# Nanobody substitutions against a DUF3806 domain-containing protein

Target, a DUF3806 domain-containing protein from Intrasporangium chromatireducens: MAVFGPSGFDEPQNLAELLHRHERLASWLAADGRALRHDRAGVAEVDSLLDGWRDDREIGPMVGNEVGPYLGCVVVDAVPEAHWSVRPNGQPVVSVAGQELNVIEIVARRLDTGHPRLPDVLDGATERR

Starting nanobody, numbered sequentially like the target: QVQLQESGGGLVQPGGSLRLSCAASGDTSGIGVVGWYRQAPGHQRELVAVKIGRRSTGYTESVKGRFTISRDNARKMVYLQMNSLKPEDTAVYYCNADSSSWRGGYFYRDDYWGQGTQVTVSS

Structure prediction before any mutation:
Amino acid sequence: MAVFGPSGFDEPQNLAELLHRHERLASWLAADGRALRHDRAGVAEVDSLLDGWRDDREIGPMVGNEVGPYLGCVVVDAVPEAHWSVRPNGQPVVSVAGQELNVIEIVARRLDTGHPRLPDVLDGATERR
Amino acid sequence: QVQLQESGGGLVQPGGSLRLSCAASGDTSGIGVVGWYRQAPGHQRELVAVKIGRRSTGYTESVKGRFTISRDNARKMVYLQMNSLKPEDTAVYYCNADSSSWRGGYFYRDDYWGQGTQVTVSS
Repeated sequence: MAVFGPSGFDEPQNLAELLHRHERLASWLAADGRALRHDRAGVAEVDSLLDGWRDDREIGPMVGNEVGPYLGCVVVDAVPEAHWSVRPNGQPVVSVAGQELNVIEIVARRLDTGHPRLPDVLDGATERR
Repeated sequence: QVQLQESGGGLVQPGGSLRLSCAASGDTSGIGVVGWYRQAPGHQRELVAVKIGRRSTGYTESVKGRFTISRDNARKMVYLQMNSLKPEDTAVYYCNADSSSWRGGYFYRDDYWGQGTQVTVSS
């Protein structure tokens, strides 16, 4: 099922509402006895799971697709001027102080290299104006 | 599109074992999470086992130590090995697979389910 795209706005949902659906990520945490929080502590907890998935070619792309939007939503909630936008390739990004955070690529890089840590991304965004 | 078909269910005595198989067909390259759920009459469908990527697994408390989920990507198979079976394990067992992808400017979340296989544990 398509969650969003160029033609997905005929339904009574906006881009931010579509991106707030984190049921899969929540179920992944629930399988480990955890609940998904929508704050810095939640971002830190999700970040701690990513070390277990480094080098995992089966899950890596899916992790980016599920964790990226989650990170973006926490940034948008925490930073008043932050907002979602969509790149020409359909990928969502968070705009903060004139810079784009491609949250899906950020998570992919975190899995690949170990950096940036996701709480650091959130902290960096909250320190911008 | 992915299609899932379970097999390996049946009637077994308490203490016995069964191995459920789930054959996947179609383009399975984007599937990163596989799982088994079960539903007994009059109950909600519940998670039994989940495998996230290559190494992460989770189990509902009542089956830990007795059930093992595994995946063979070359054969496009997902398995549930069920040991030390109890009457309360009686249910229809469903194979599940999840994927997500970006294509054509759209984000897709796909959730695939098999038709189910009956497991009956009875003395």

All structures and outcomes below come from a structural model and are plausible but untested predictions.

## Trial 1: R54G/W102H

The binder's Arg54, in CDR2, lay against target Asp56 and Glu58, with a backbone hydrogen bond to Asp56. Trp102, in CDR3, covered target Phe4, Gly90, Gln91, Pro92 and Ile104 and hydrogen-bonded to Asn65. For R54G/W102H, the model expected binding to fall sharply and could not place the nanobody reliably. Both substitutions shrank large contacting side chains, so either could have been responsible.

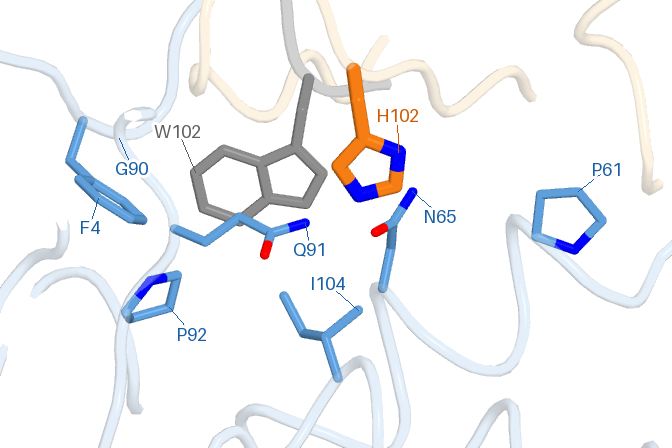
W102H overlaid on the earlier pose near target Phe4, Asn65 and Gln91, with the old side chain gray, the new one orange and target residues blue. Throughout, dashed lines are the polar contacts of just the one model drawn; the text counts only contacts that most of the models share.

## Trial 2: I52K/D110N

The binder's Ile52, in CDR2, nestled against target Trp28, Trp53 and Ile59, while Asp110, in CDR3, hydrogen-bonded to Met1 and Arg24. The pair greatly weakened the predicted interaction, leaving no dependable pose. Putting a charged lysine into that hydrophobic patch was probably costly, though neither change was tested alone.

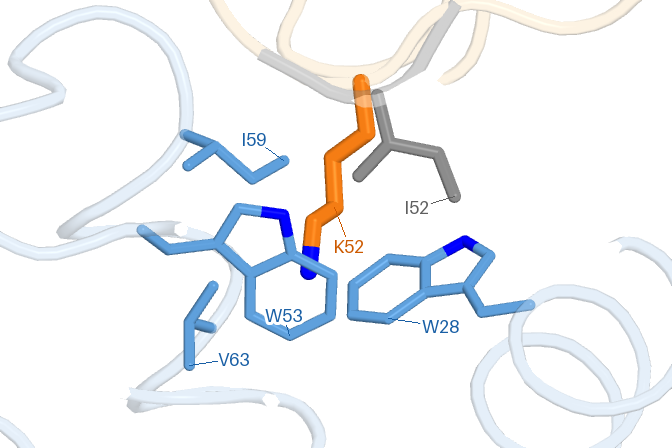
I52K overlaid on the earlier pose, with target Trp28, Trp53 and Ile59.

## Trial 3: S56T

The binder's Ser56, in CDR2, hydrogen-bonded to target Trp53. The computed verdict on S56T was improved binding, and it became the baseline. Threonine kept that bond, and the binder's Trp102 gained packing against target Asn65. The added methyl group may have steadied CDR2 while preserving the hydroxyl.

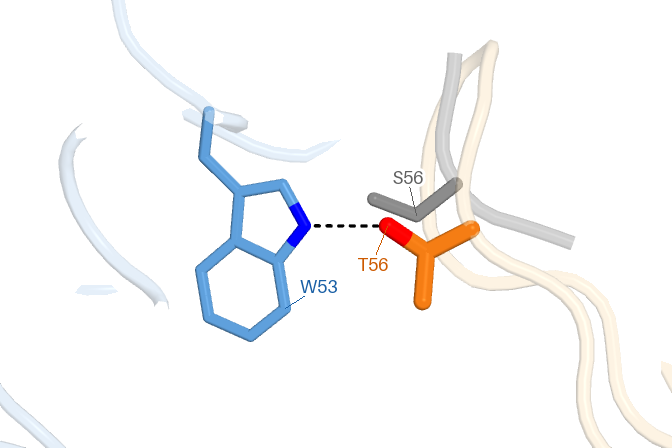
S56T beside target Trp53.

## Trial 4: G32N/V50T

The binder's Gly32, in CDR1, grazed target Glu58, Ile59 and Met62, and Val50, in CDR2, brushed Ala31. Carrying G32N/V50T, the modelled complex appeared far less stable than the baseline and had no trustworthy arrangement. Asparagine may have crowded a tight approach, or threonine may have been too polar opposite the target's alanine.

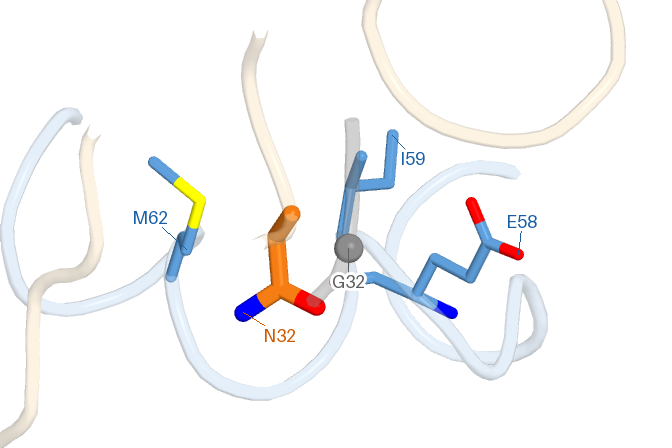
G32N near target Glu58, Ile59 and Met62.

## Trial 5: F107Y/R109G

In CDR3, Phe107 paired backbones with target Phe4 and rested against Phe4, Leu18 and Asn65. The binder's Arg109 paired backbones with target Ala2, formed a salt bridge with Glu66 and lay along Arg24 despite their like charges. Predicted binding deteriorated badly, and the docking became uncertain. Glycine could not form the salt bridge and might have loosened the loop, while tyrosine's hydroxyl may have suited its partly nonpolar surroundings poorly.

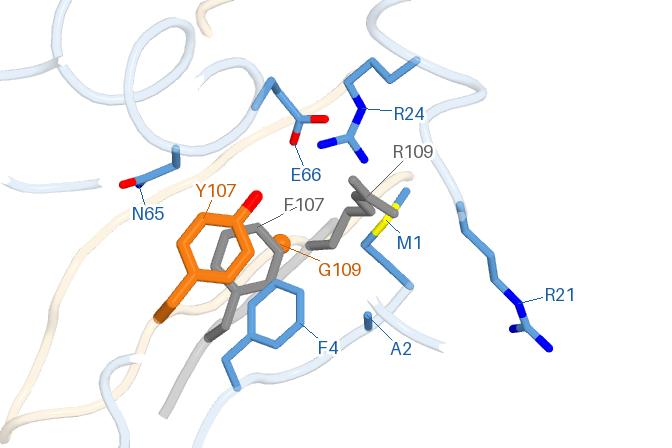
F107Y/R109G with target Phe4, Arg24, Asn65 and Glu66.

## Trial 6: I52N/F107Y

Here the binder's Ile52, against target Trp28, Trp53 and Ile59, changed along with Phe107, against Phe4, Leu18 and Asn65. The model expected binding to drop steeply and offered no convincing placement. Both substitutions added polarity at hydrophobic contacts, a likely reason, but their shares could not be separated.

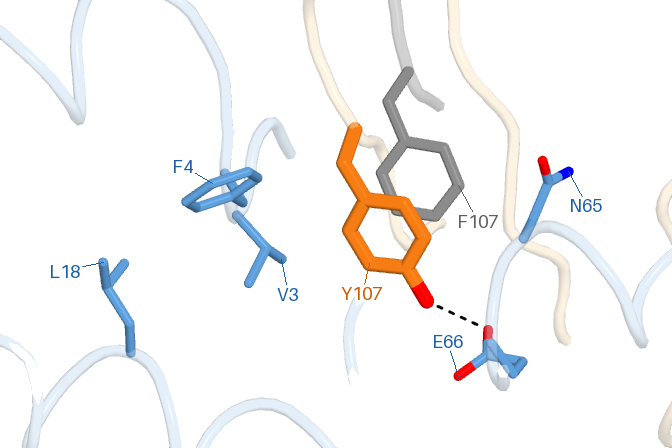
F107Y near target Phe4, Leu18 and Asn65.

## Trial 7: S100A

The binder's Ser100, in CDR3, made only glancing contact with target Arg24, Met62, Asn65 and Glu66. This single substitution severely weakened the predicted interaction, and no reliable pose remained. Such light contacts hardly explained the loss. The hydroxyl, which had bonded to target Asn65 in the starting design, may have helped organize the loop.

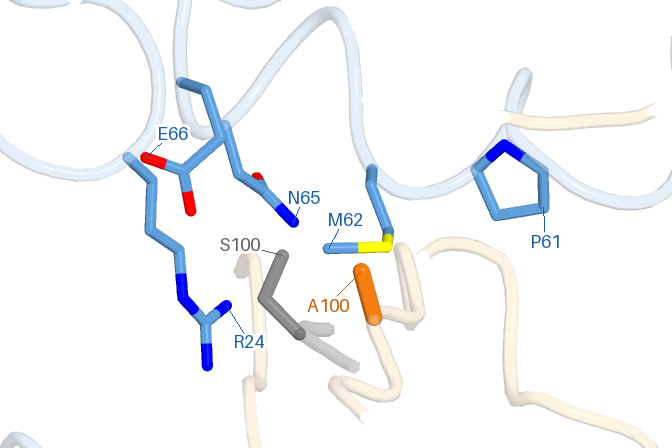
S100A overlaid on the earlier pose, with target Arg24, Met62, Asn65 and Glu66.

## Trial 8: I52V/G53W

The binder's Ile52 sat against target Trp28, Trp53 and Ile59, and its neighbor Gly53 skimmed Asp56, Glu58 and Ile59. The computed verdict was much worse binding, without a credible complex. Tryptophan probably lacked room so near the target's acidic loop, although valine's shorter reach could also have mattered.

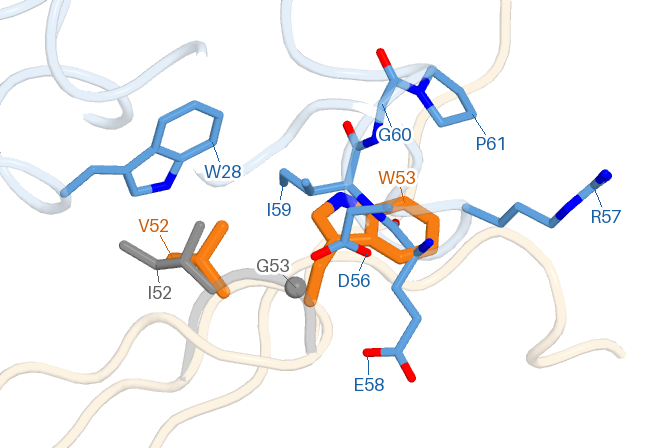
I52V/G53W overlaid on the earlier pose, with target Trp28, Asp56, Glu58 and Ile59.

## Trial 9: G53S/G58E

Both CDR2 glycines made light contacts, Gly53 with target Asp56, Glu58 and Ile59, and Gly58 with Ala31. With the pair replaced, the modelled complex appeared far less stable and its geometry was unresolved. Even serine may have been too large at binder position 53, or CDR2 may have needed glycine's backbone freedom at either site.

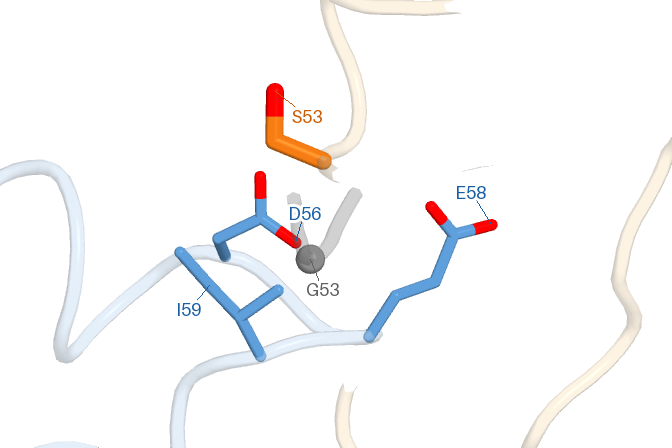
G53S beside target Asp56, Glu58 and Ile59.

## Trial 10: R54D/Y108H

The binder's Arg54 lay along target Asp56 and Glu58, whereas Tyr108, in CDR3, only brushed Ala2 and Phe4. Predicted binding fell far below the baseline, with no well-defined pose. Repulsion between the new aspartate and the target's carboxylates seemed the likeliest cause, though histidine may have contributed.

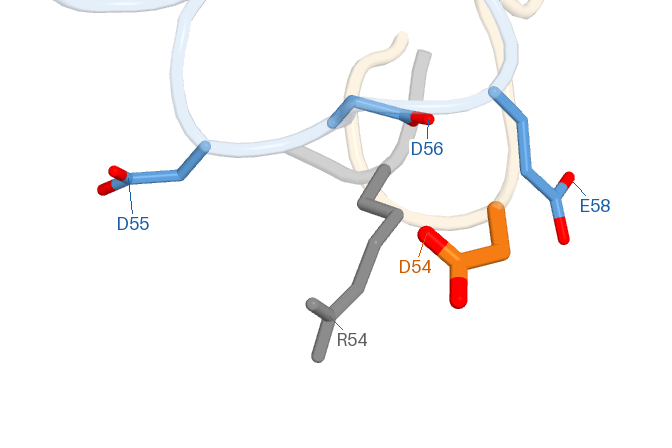
R54D near target Asp55, Asp56 and Glu58.

## Trial 11: V50N/Y106I

The binder's Val50 lightly touched target Ala31, and Tyr106, in CDR3, leaned on Phe4 and Pro6. The model expected a large loss of binding and could not settle on an orientation. Asparagine may have been too polar beside the target's alanine, or branched isoleucine may have disturbed CDR3.

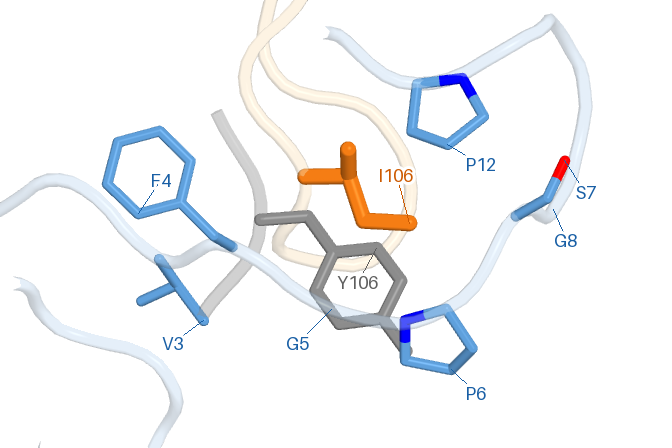
Y106I with target Phe4, Gly5 and Pro6.

## Trial 12: Y106F/Y108L

The binder's Tyr106 rested on target Phe4 and Pro6, and Tyr108 grazed Ala2 and Phe4. Replacing both greatly weakened the predicted interaction and left the placement doubtful. The contacts did not explain so large an effect from fairly mild changes.

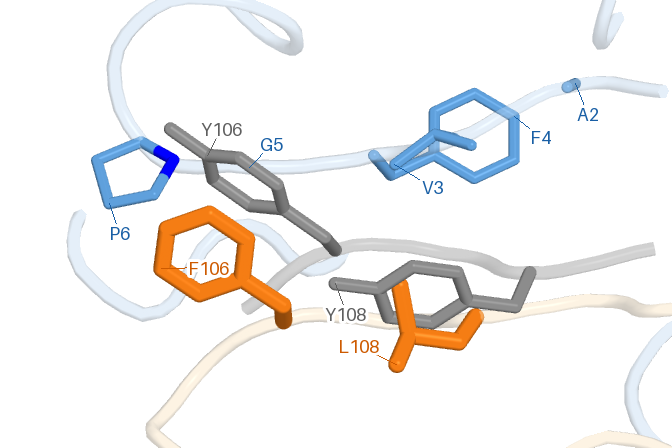
Y106F/Y108L alongside target Ala2, Phe4 and Pro6.

## Trial 13: G53H/R54H

The binder's Gly53 and Arg54 both faced target Asp56 and Glu58, with Gly53 also skimming Ile59. The computed verdict was far poorer binding, with no dependable docking. One histidine added bulk where space seemed scarce, and the other gave up most of the positive charge facing the acidic loop; either might have sufficed.

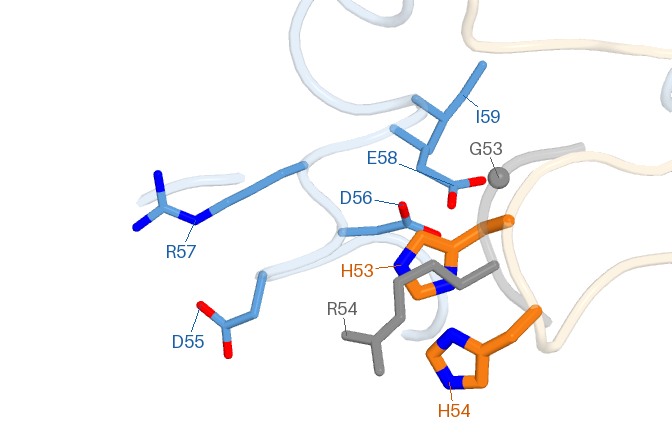
G53H/R54H overlaid on the earlier pose, with target Asp56, Glu58 and Ile59.

## Trial 14: D98Q/Y106A

In CDR3, Asp98 lay against target Arg24 and formed a salt bridge with it, while Tyr106 contacted Phe4 and Pro6. Carrying D98Q/Y106A, the modelled complex appeared more stable, and it became the baseline.

The pose shifted. Gln98 still lay against target Arg24 and now hydrogen-bonded to both it and Trp28, whereas Ala106 had no consistent target contact. The binder's Arg109 gained packing against target Glu66, and Trp102 lost its packing against Asn65. Glutamine's longer reach may have helped, or alanine may have let CDR3 resettle; the pairing left that open.

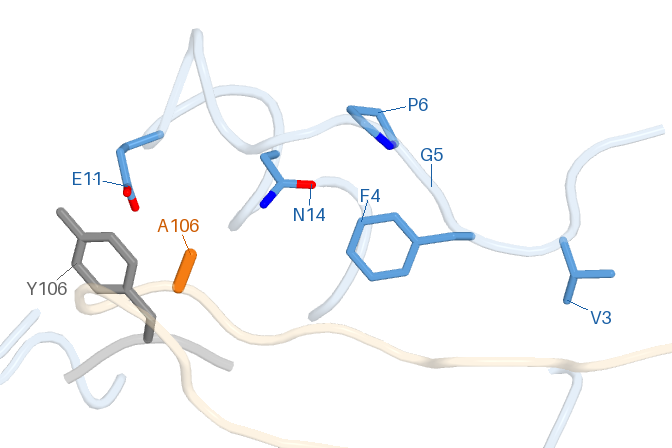
Y106A near target Phe4, Pro6 and Asn14.

## Trial 15: V33W/D111F

The binder's Val33, in CDR1, fitted against target Trp28 and Met62, and Asp111, in CDR3, formed a salt bridge with Arg24. Predicted binding deteriorated sharply, and no credible pose emerged. Tryptophan probably overfilled valine's space, and phenylalanine could not pair with the target's arginine, but neither effect was isolated.

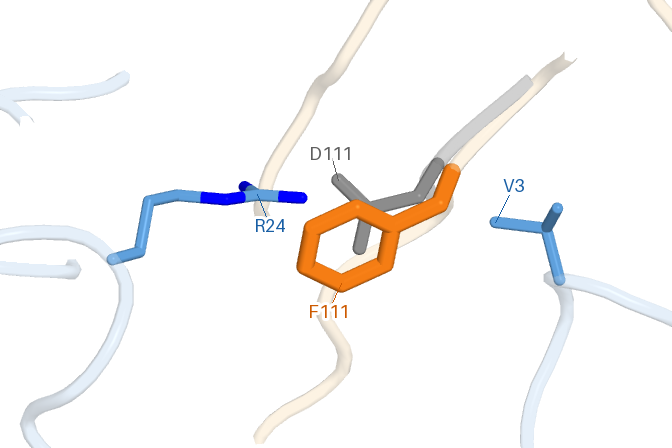
D111F overlaid on the earlier pose, with target Val3 and Arg24.

## Trial 16: R54K/R109Y

The binder's Arg54 still met target Asp56 and Glu58. Arg109 lay against target Leu18, Arg24 and Glu66, hydrogen-bonded to the Arg21 backbone and formed a salt bridge with Glu66. The model expected binding to fall, so the baseline stayed.

In a shifted pose, Lys54 kept arginine's contacts. Tyr109 touched target Arg24 and Glu66, but had a hydrogen bond to Glu66 in place of the salt bridge and lost Leu18 and Arg21. The binder's Trp102 lost its bond to target Asn65 and its contact with Ile104, while Phe107 traded Leu18 for Phe4. With the losses concentrated in CDR3, R109Y seemed the likelier cause.

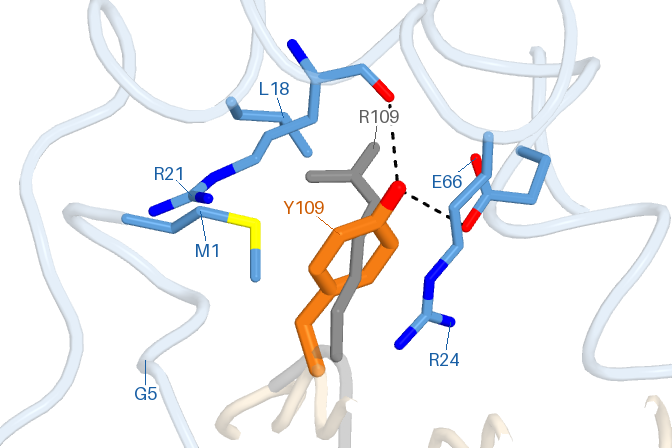
R109Y with target Leu18, Arg21, Arg24 and Glu66.

## Trial 17: G105S/D110E

In CDR3, Gly105 brushed target Asn89 and Gly90, and Asp110 made a backbone hydrogen bond to Arg24. The pair strengthened the predicted interaction and was carried forward.

Ser105 settled against target Asn89 and made a backbone hydrogen bond to Asn14, while Glu110 kept the bond to Arg24. The binder's Ser100 lost a hydrogen bond to target Asn65, and Trp102 lost contact with Pro92 and Ile104. Serine's new contacts may have outweighed those losses, though it was not tested without D110E.

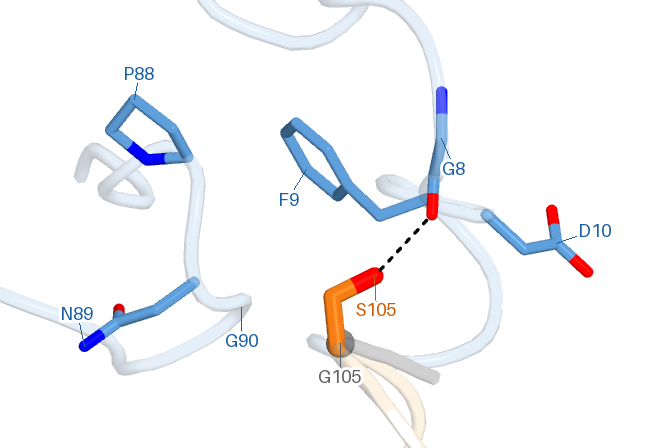
G105S near target Pro88, Asn89 and Gly90.

## The best design

The best design carried S56T/D98Q/G105S/Y106A/D110E. Its predicted binding was far better than the starting nanobody's, and its interface was modelled with confidence.

Final sequence: QVQLQESGGGLVQPGGSLRLSCAASGDTSGIGVVGWYRQAPGHQRELVAVKIGRRTTGYTESVKGRFTISRDNARKMVYLQMNSLKPEDTAVYYCNAQSSSWRGSAFYREDYWGQGTQVTVSS

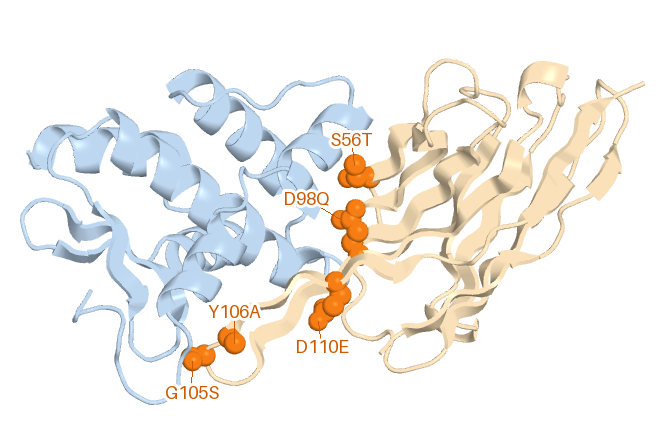
The whole final complex, with the target pale blue, the binder pale orange and the substituted side chains as orange spheres.

## What this target wants from a binder

The predictions favor compact hydrophobic side chains against the target's Trp28, Ala31, Trp53 and Ile59, supplied by binder Val33, Val50 and Ile52, with Thr56 hydrogen-bonding to Trp53. The target's acidic Asp56 and Glu58 appear to suit a long, positive side chain at binder position 54, with framework Arg71 and Asn73 also engaging Glu58.

Target Arg24 is the modelled hub for CDR3, meeting binder Gln98, the backbones of Ser99 and Glu110, and the carboxylate of Asp111. The model also favors binder Arg109 for its salt bridge to target Glu66, and aromatic Trp102 and Phe107 against Leu18 and Asn65. Small residues at binder positions 105 and 106 fit the best design, with Ser105 reaching target Asn14 and Asn89.

The predictions argue against removing the hydroxyl of binder Ser100. More tentatively, since the evidence came from paired substitutions, they disfavor added bulk at binder positions 32, 33 and 53, polarity at 50, 52 and 107, and loss of charge at 54, 109 and 111. Light contact was a poor guide to which positions could safely change.